Engineer: The target is the Stage 0 sporulation protein A homolog from Eubacteriales, possibly one domain of it: MNILTWDGLADIDSFHGERVMIIDDNEINLEVMQTIFNDFGLHTDAFVSGQKALESYQNSEPFSYQFILIDLNLYGMDGYDIAKFIRSADRQDSKEIPIYAVTANLLPSAKMKATECEMNGYVDKPVNYAALLEMIHSVLGV

The starting nanobody, numbered sequentially, is: QVQLVESGGGLVQPGRSLRLSCAASGYTFSGNALAWYRQAPGKQRELVASIAYRGRTKYADSVKGRFTISRDNGKNTVYLQMNSLKPEDTAVYYCNVLLTDYWGQGTQVTVSS

Backbone model:
């Protein structure tokens, strides 16, 4: 079995099929992230559409999604509104599931708005995948 | 604004215990993954312990069996119980909300005979 390695990724332990959601209307960014996440053993559901992402969330069992990444630069849709819709859902995981904003422009006003929309944190672009994967291990406790 | 304040550091002899606390204001710890890091002089900051949003914990090998991370979401506080302290545990200890730039200013722990 050949282990897929990237510069700076050689020491990252694999996951065991934890289900995650990523939302980004840039298809190239989405494909890159999904590929890396899946190669490290995550089960990544990727959506270019916030509507499709929300449908998938609503149709999922509570706690099946372990975290959600939402690009704030969604064309034609506000990533903050996606977070608010999830947080308002009438189900057990709506207030607990970690939601992280992905953004190239993390000004104090953007941080404040993310907090007001009950997002848990943020990931700077360009994404440092080694650091992100290590942080996800800690977020999930695996 | 978000503030994280660490406390509980000090000077102790080897083999003794300390309990660190980190309280947040302007941010809710419930639903978030939390961590303790430490930085010794001349070294890079290292992850010591983390607690997942659902409560699972992880530890650096150097502290397993001696340190325990815990949280009290009602008090918006994360703790690090440090038992059987060794001189190599000497560092400034920082709490952090994972995947944020929210850090405390740190609390000094010095283990010396």
């Amino acid at each position: 079995m050949n282990i897929l390695t990237w510069d700076g990724l050689a020491d990252i332990d694999s996951f065991h099929g934890e289900r995650v959601m990523i939302i980004d209307d840039n298809e190239i960014n989405l494909e890159v992230m999904q590929t890396i996440f899946n190669d490290f053993g995550l089960h990544t559901d990727a959506f270019v559409s916030g509507q499709k992402a929300l449908e998938s969330y609503q149709n999922s069992e509570p706690f099946s999604y372990q975290f959600i990444l939402i690009d704030l630069n969604l064309y034609g849709m506000d990533g903050y509104d996606i977070a608010k819709f999830i947080r308002s859902a009438d189900r057990q995981d709506s207030k607990e599931i970690p939601i992280y904003a992905v953004t190239a422009n993390l000004l104090p006003s953007a941080k404040m708005k993310a907090t007001e929309c009950e997002m848990n944190g943020y990931v700077d672009k360009p994404v440092n995948y080694a650091a992100l994967l290590e942080m996800i291990h800690s977020v999930l406790g695996v | 604004q978000v503030q994280l304040v660490e406390s509980g550091g000090g000077l102790v002899q080897p083999g003794r215990s300390l309990r660190l606390s980190c309280a947040a204001s302007g941010y809710t710890f419930s639903g978030n993954a939390l961590a303790w890091y430490r930085q010794a002089p001349g070294k890079q900051r290292e992850l010591v312990a983390s607690i997942a949003y659902r409560g699972r914990t992880k530890y650096a090998d150097s502290v397993k069996g001696r340190f325990t991370i815990s949280r009290d979401n009602g008090k918006n506080t994360v703790y690090l119980q440090m038992n059987s302290l060794k001189p190599e545990d000497t560092a400034v200890y920082y709490c952090n909300v994972l995947l944020t730039d929210y850090w405390g200013q740190g609390t000094q722990v010095t283990v010396s005979s």

Analyst: Nothing here is measured; all structures and effects on binding are model predictions.

Engineer: What does N32S+S50T+L99G do? Binder Asn32 hydrogen-bonds to target Asn120, Ser50 grazes target Ser138, and Leu99 rests against target Tyr100 and Met135.

Analyst: The calculation strongly favors it, making it the current lead. Ser32 keeps the hydrogen bond, Thr50 has no steady partner, and Gly99 retains a backbone bond to target Tyr122. Smaller side chains may let the loops settle closer, though no mutation is isolated.

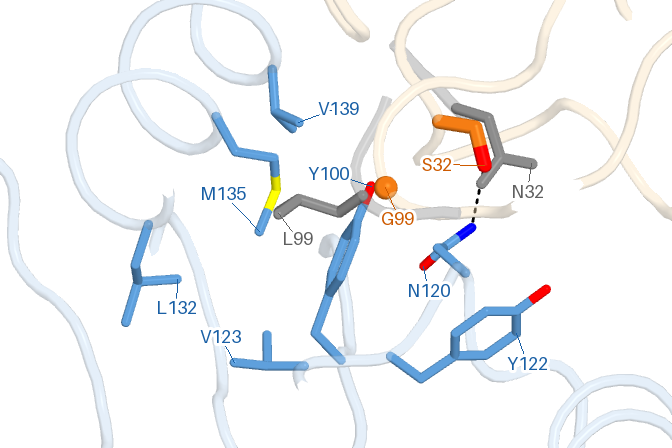
L99G and N32S near target Tyr100, Asn120 and Tyr122, with old side chains gray, new ones orange and target residues blue. Throughout, dashed lines are the polar contacts of just the one model drawn; some don't hold up in repeat predictions, and the text doesn't count them.

Engineer: And S32A+Y53H+T100S? Ser32 bonds to target Asn120, Tyr53 lies against target Glu96, Pro98, Val139 and Leu140, and Thr100 meets target Tyr122.

Analyst: A predicted loss. His53 and Ser100 keep similar contacts, but Ala32 lacks the hydroxyl that bonded to Asn120, a plausible cost.

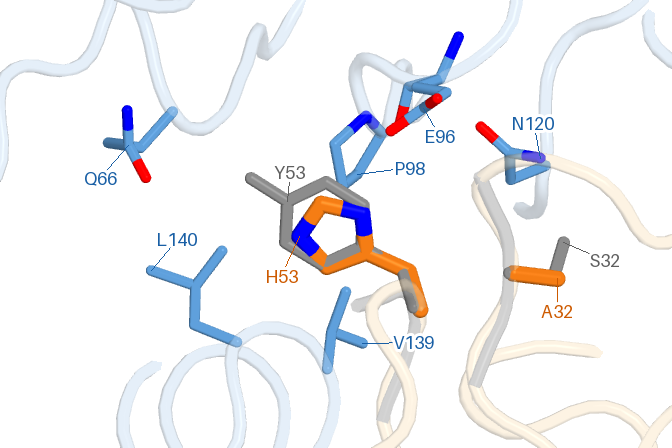
Y53H and S32A near target Pro98, Asn120 and Val139.

Engineer: What about A52V+Y53R+Y102G? Ala52 skims target Ser138 through Gly141, Tyr53 covers target Pro98, and Tyr102 hydrogen-bonds to target Thr115.

Analyst: It is heavily disfavored, with no reliable pose. Losing two aromatic rings could remove much of the contact surface.

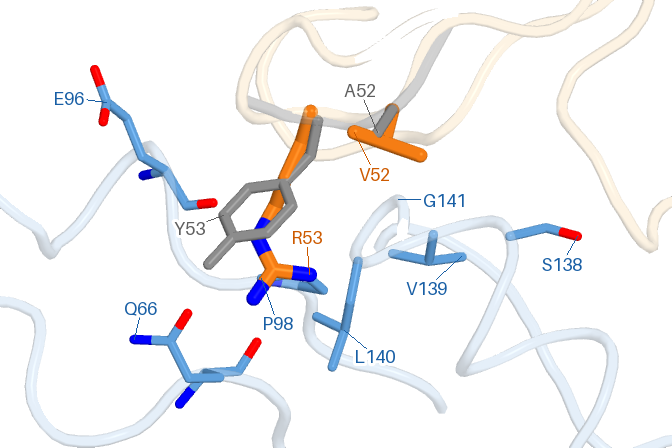
Y53R and A52V laid onto the earlier pose, near target Pro98 and Val139.

Engineer: In Y27N+S32H+A52I, Tyr27 and Ser32 both start out bonded to target Asn120, and Ala52 lightly touches target Val139.

Analyst: The predicted loss is large, and the binder cannot be placed confidently. Histidine and isoleucine may crowd spots that suited small residues.

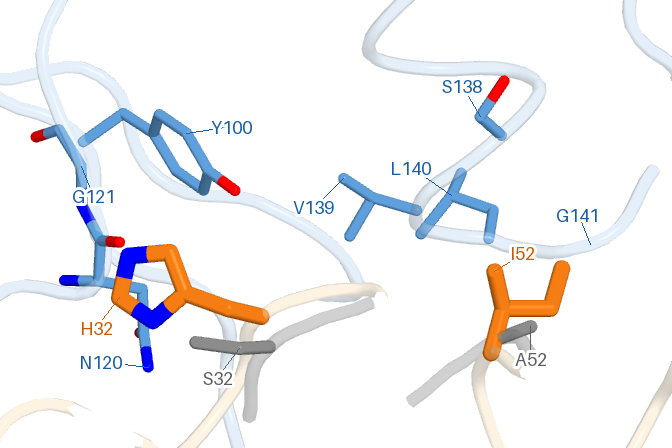
A52I and S32H laid onto the earlier pose, near target Asn120 and Val139.

Engineer: How does Y53G+Y102N fare? Those tyrosines meet the target's Pro98 patch and Thr115, respectively.

Analyst: It is strongly disfavored. Gly53 only brushes target Val139, and Asn102 target Tyr122. Glycine leaves a largely nonpolar patch uncovered, which probably contributes.

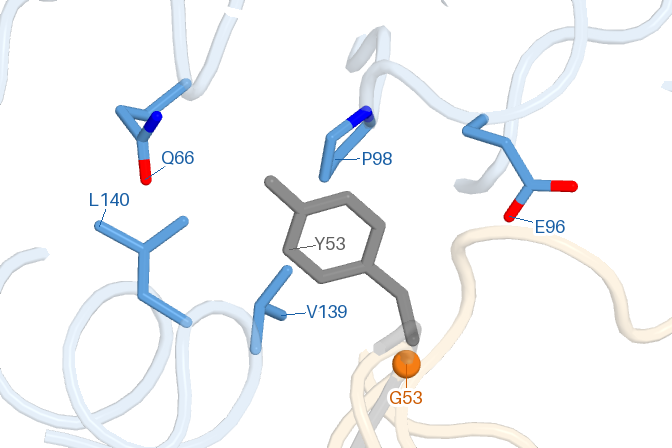
Y53G near target Glu96, Pro98, Val139 and Leu140.

Engineer: Consider S30Y+G31Y+Y102L. Ser30 bonds to target Lys95 and Asn120, Gly31 skims target Pro98, and Tyr102 bonds to target Thr115.

Analyst: A large predicted loss, without a trustworthy pose. CDR1 runs close to the target here and may have no room for two rings.

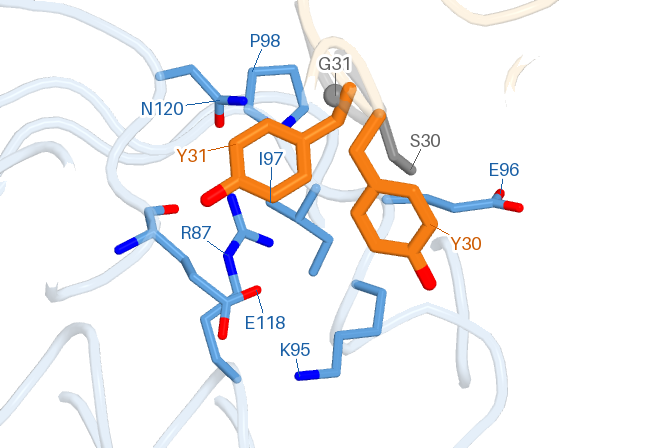
G31Y and S30Y laid onto the earlier pose, near target Lys95, Pro98 and Asn120.

Engineer: And Y53R+D101N? Tyr53 covers target Pro98, while Asp101 forms a salt bridge with target Lys111 and bonds to target Tyr122.

Analyst: The calculation disfavors it sharply and finds no dependable pose. Neutral asparagine cannot form that salt bridge, and arginine may suit the nonpolar patch poorly.

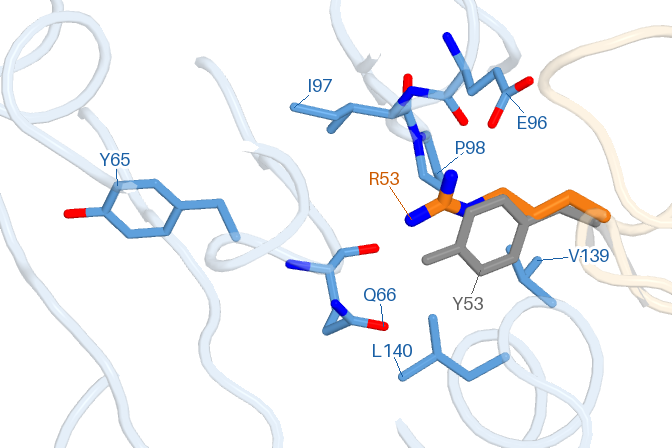
Y53R laid onto the earlier pose, near target Pro98, Val139 and Leu140.

Engineer: What of G26L+T100Y+Y102F? Gly26 grazes target Thr115, Thr100 rests on target Tyr122, and Tyr102 bonds to Thr115.

Analyst: This is favored and becomes the current lead. Binder Tyr100 spreads across target Thr115 and Met119 through Tyr122, bonding to the Met119 backbone. Phe102 sits against Thr115, and Leu26 makes no lasting contact. The broad coverage by the new tyrosine is the likeliest explanation.

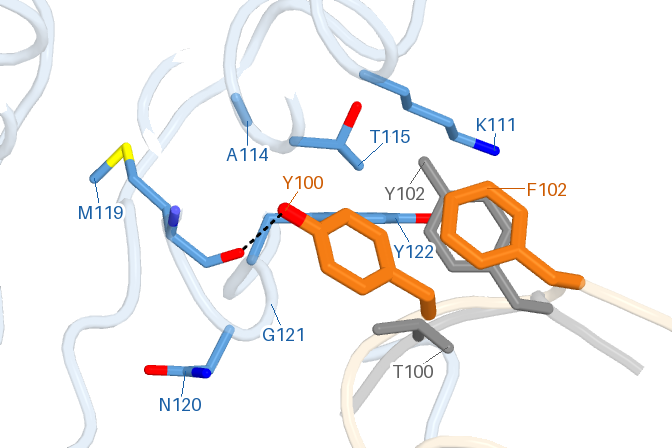
T100Y and Y102F near target Thr115, Met119 and Tyr122.

Engineer: Take Y27R+K58T+L98T. Tyr27 contacts target Thr115 and Asn120, Lys58 target Trp6 and Val142, and Leu98's backbone bonds to target Tyr100.

Analyst: The calculation disfavors it. Thr98 keeps its backbone bond, but Arg27 shifts to target Glu116 and Thr58 loses touch. Ser30 also loses its bonds, so CDR1 may be sitting less well.

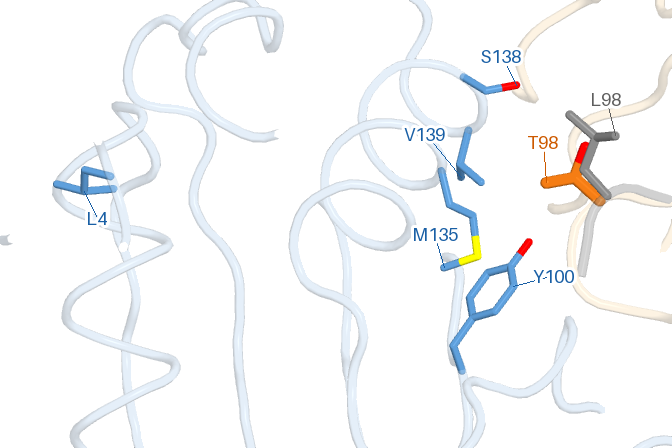
L98T near target Tyr100, Met135 and Val139.

Engineer: And S32M+L98Y, where Ser32 bonds to target Asn120 and Leu98 to target Tyr100?

Analyst: A large predicted loss, leaving the pose uncertain. Methionine gives up serine's hydroxyl, and either larger side chain could cause crowding.

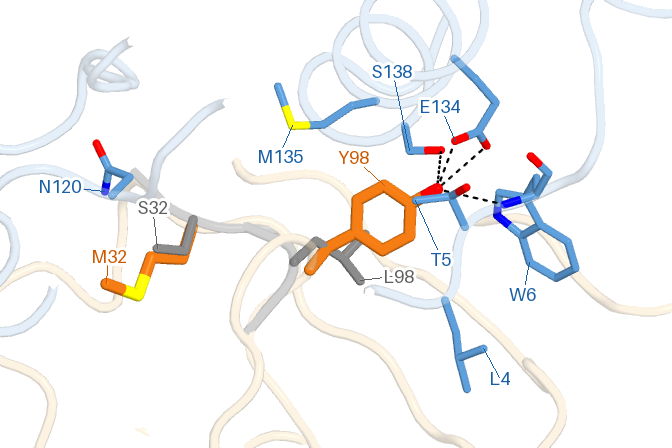
L98Y and S32M near target Asn120, Met135 and Ser138.

Engineer: How about K58Y+D101H? Lys58 meets target Trp6 and Val142; Asp101 touches target Asn2 and pairs with target Lys111.

Analyst: It is disfavored. Tyr58 merely grazes target Gly141 and Val142, and His101 target Tyr122. The missing salt bridge probably accounts for part of that.

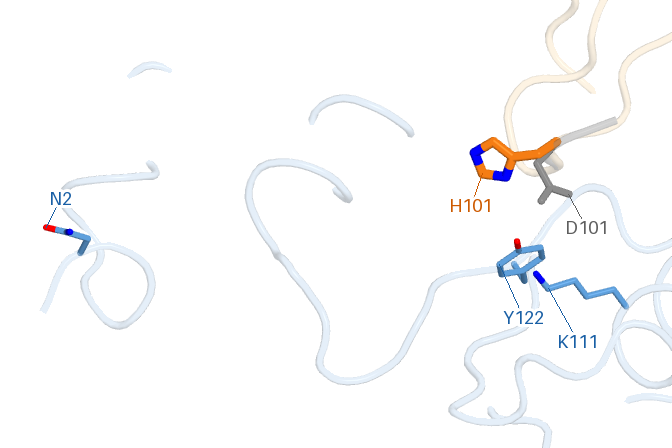
D101H near target Asn2, Lys111 and Tyr122.

Engineer: In G31I+L98V+G99D, Gly31 starts beside target Pro98, while Leu98 and Gly99 make backbone bonds to target Tyr100 and Tyr122, respectively.

Analyst: The predicted loss is large, with no convincing pose. Replacing the glycines may obstruct close backbone approach, although position 99 did accommodate leucine originally.

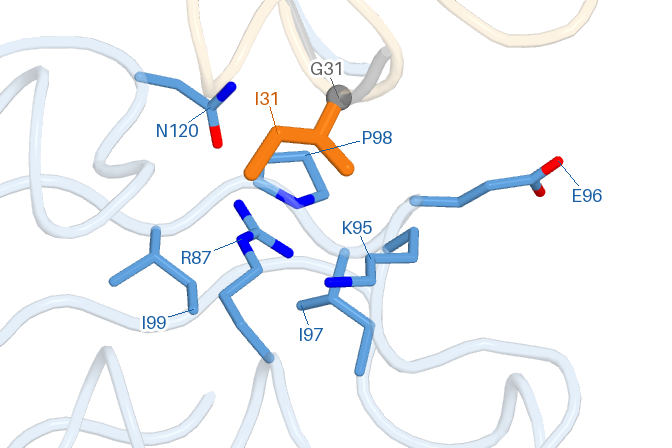
G31I laid onto the earlier pose, near target Lys95, Pro98 and Asn120.

Engineer: What does Y27F+V97P do? Tyr27 lies on target Thr115 and bonds to the target's Asn120 backbone, and Val97 barely reaches Asn120.

Analyst: A predicted gain, giving a new current lead. Phe27 lies against both residues without the hydrogen bond, and binder Arg56 gains a bond to target Gly141. Pro97 has no steady contact but might stiffen CDR3; the contacts alone leave the cause unclear.

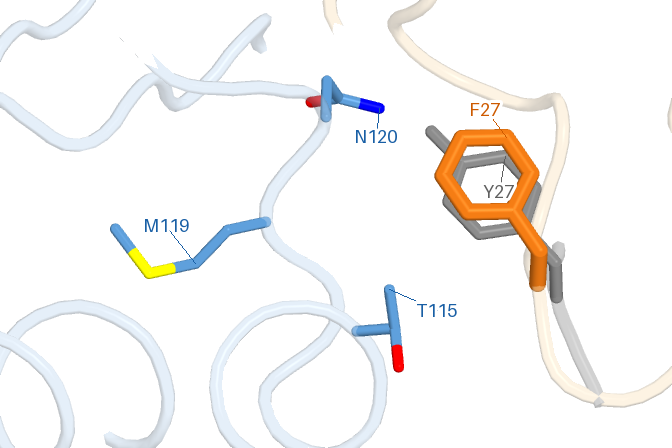
Y27F near target Thr115, Met119 and Asn120.

Engineer: And K58W+N96Q+Y100Q? Lys58 now contacts target Trp6 and pairs with target Asp7, Asn96 grazes target Asn2, and binder Tyr100 spans target Lys111, Thr115 and Met119 through Tyr122.

Analyst: The calculation disfavors it. Gln100 reaches only target Asn120 through Tyr122, while Trp58 and Gln96 find no stable partner. Neighboring binder residues also lose target Leu4 and Trp6, so two regions appear to weaken.

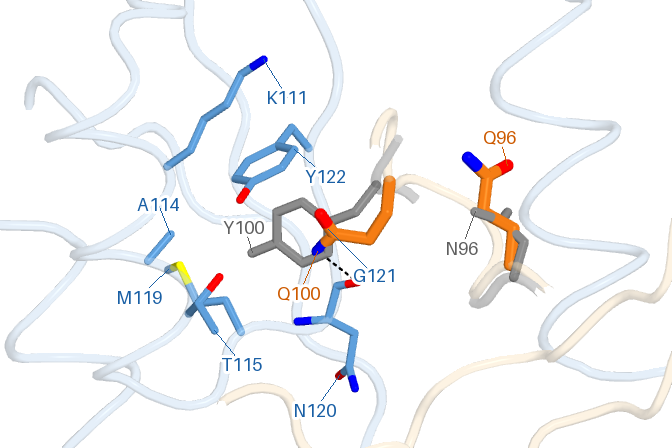
Y100Q and N96Q near target Thr115, Asn120 and Tyr122.

Engineer: Consider T28I+G31D+R56E. Thr28 brushes target Glu118, Gly31 skims target Lys95 through Pro98, and Arg56 bonds to the backbone of target Gly141.

Analyst: It is heavily disfavored, and no reliable pose emerges. Every replacement of Gly31 has accompanied that result, suggesting tight space, though none came alone.

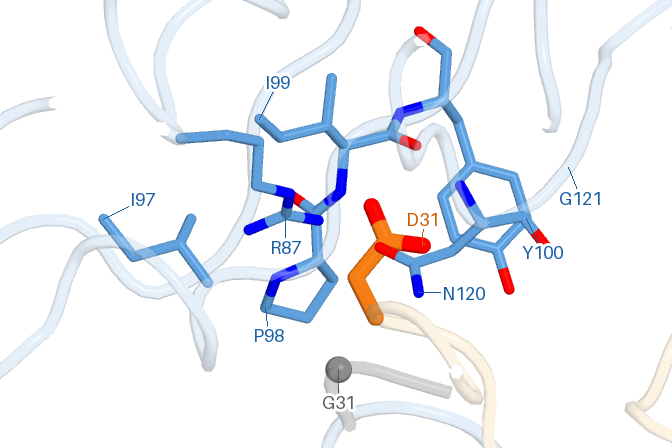
G31D laid onto the earlier pose, near target Pro98, Tyr100 and Asn120.

Engineer: What about A33L+R56K? Ala33 rests on target Val139, and Arg56 bonds to target Gly141.

Analyst: A predicted loss. Leu33 adds contact with target Leu4 and Ser138, but Lys56 touches Gly141 without bonding, and binder Thr50 loses its bond to target Trp6. The extra packing may not repay those hydrogen bonds.

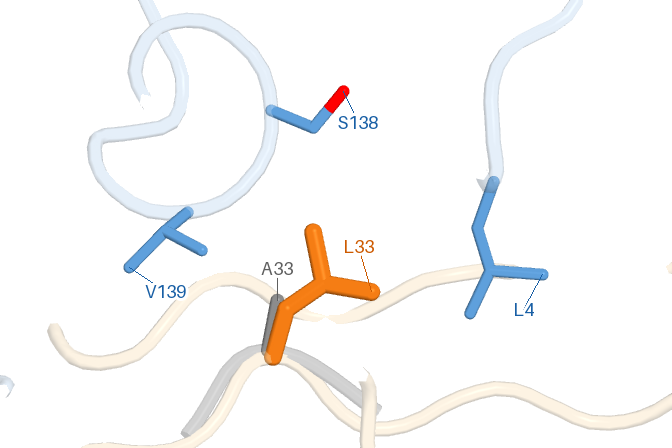
A33L near target Leu4, Ser138 and Val139.

Engineer: Which design comes out best overall?

Analyst: The one combining N32S+S50T+L99G, G26L+T100Y+Y102F and Y27F+V97P. It is a large predicted gain over the start, with a confidently modelled interface: QVQLVESGGGLVQPGRSLRLSCAASLFTFSGSALAWYRQAPGKQRELVATIAYRGRTKYADSVKGRFTISRDNGKNTVYLQMNSLKPEDTAVYYCNPLGYDFWGQGTQVTVSS

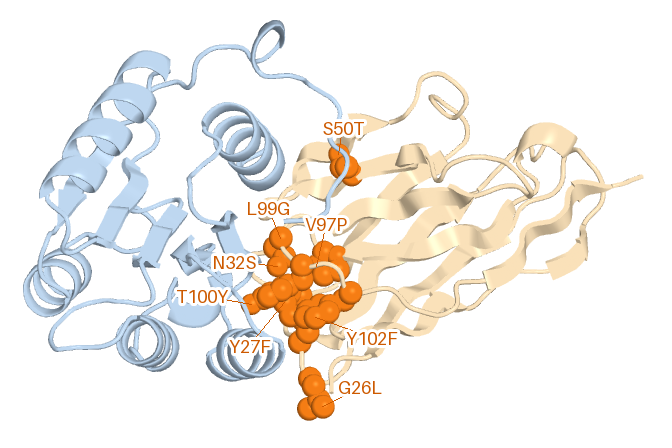
The final complex, target pale blue and binder pale orange, with side chains that differ from the start as orange spheres.

Engineer: So what does this target want from a binder?

Analyst: The predictions favor aromatic rings on two patches: binder Tyr53 over target Pro98, Val139 and Leu140, and binder Phe27, Tyr100 and Phe102 around target Thr115. They favor small residues at binder positions 30 to 33, with serines bonding to target Asn120, and backbone bonds from Leu98 and Gly99 to target Tyr100 and Tyr122. Charges help where they have partners: binder Asp101 with target Lys111, Lys58 with target Asp7, and Arg56 with the target's Gly141 backbone.

They disfavor bulk at binder positions 30 to 33 and 52, replacing the rings with small or polar side chains, and removing those charges. Because mutations always came in groups, each position's preference remains an inference.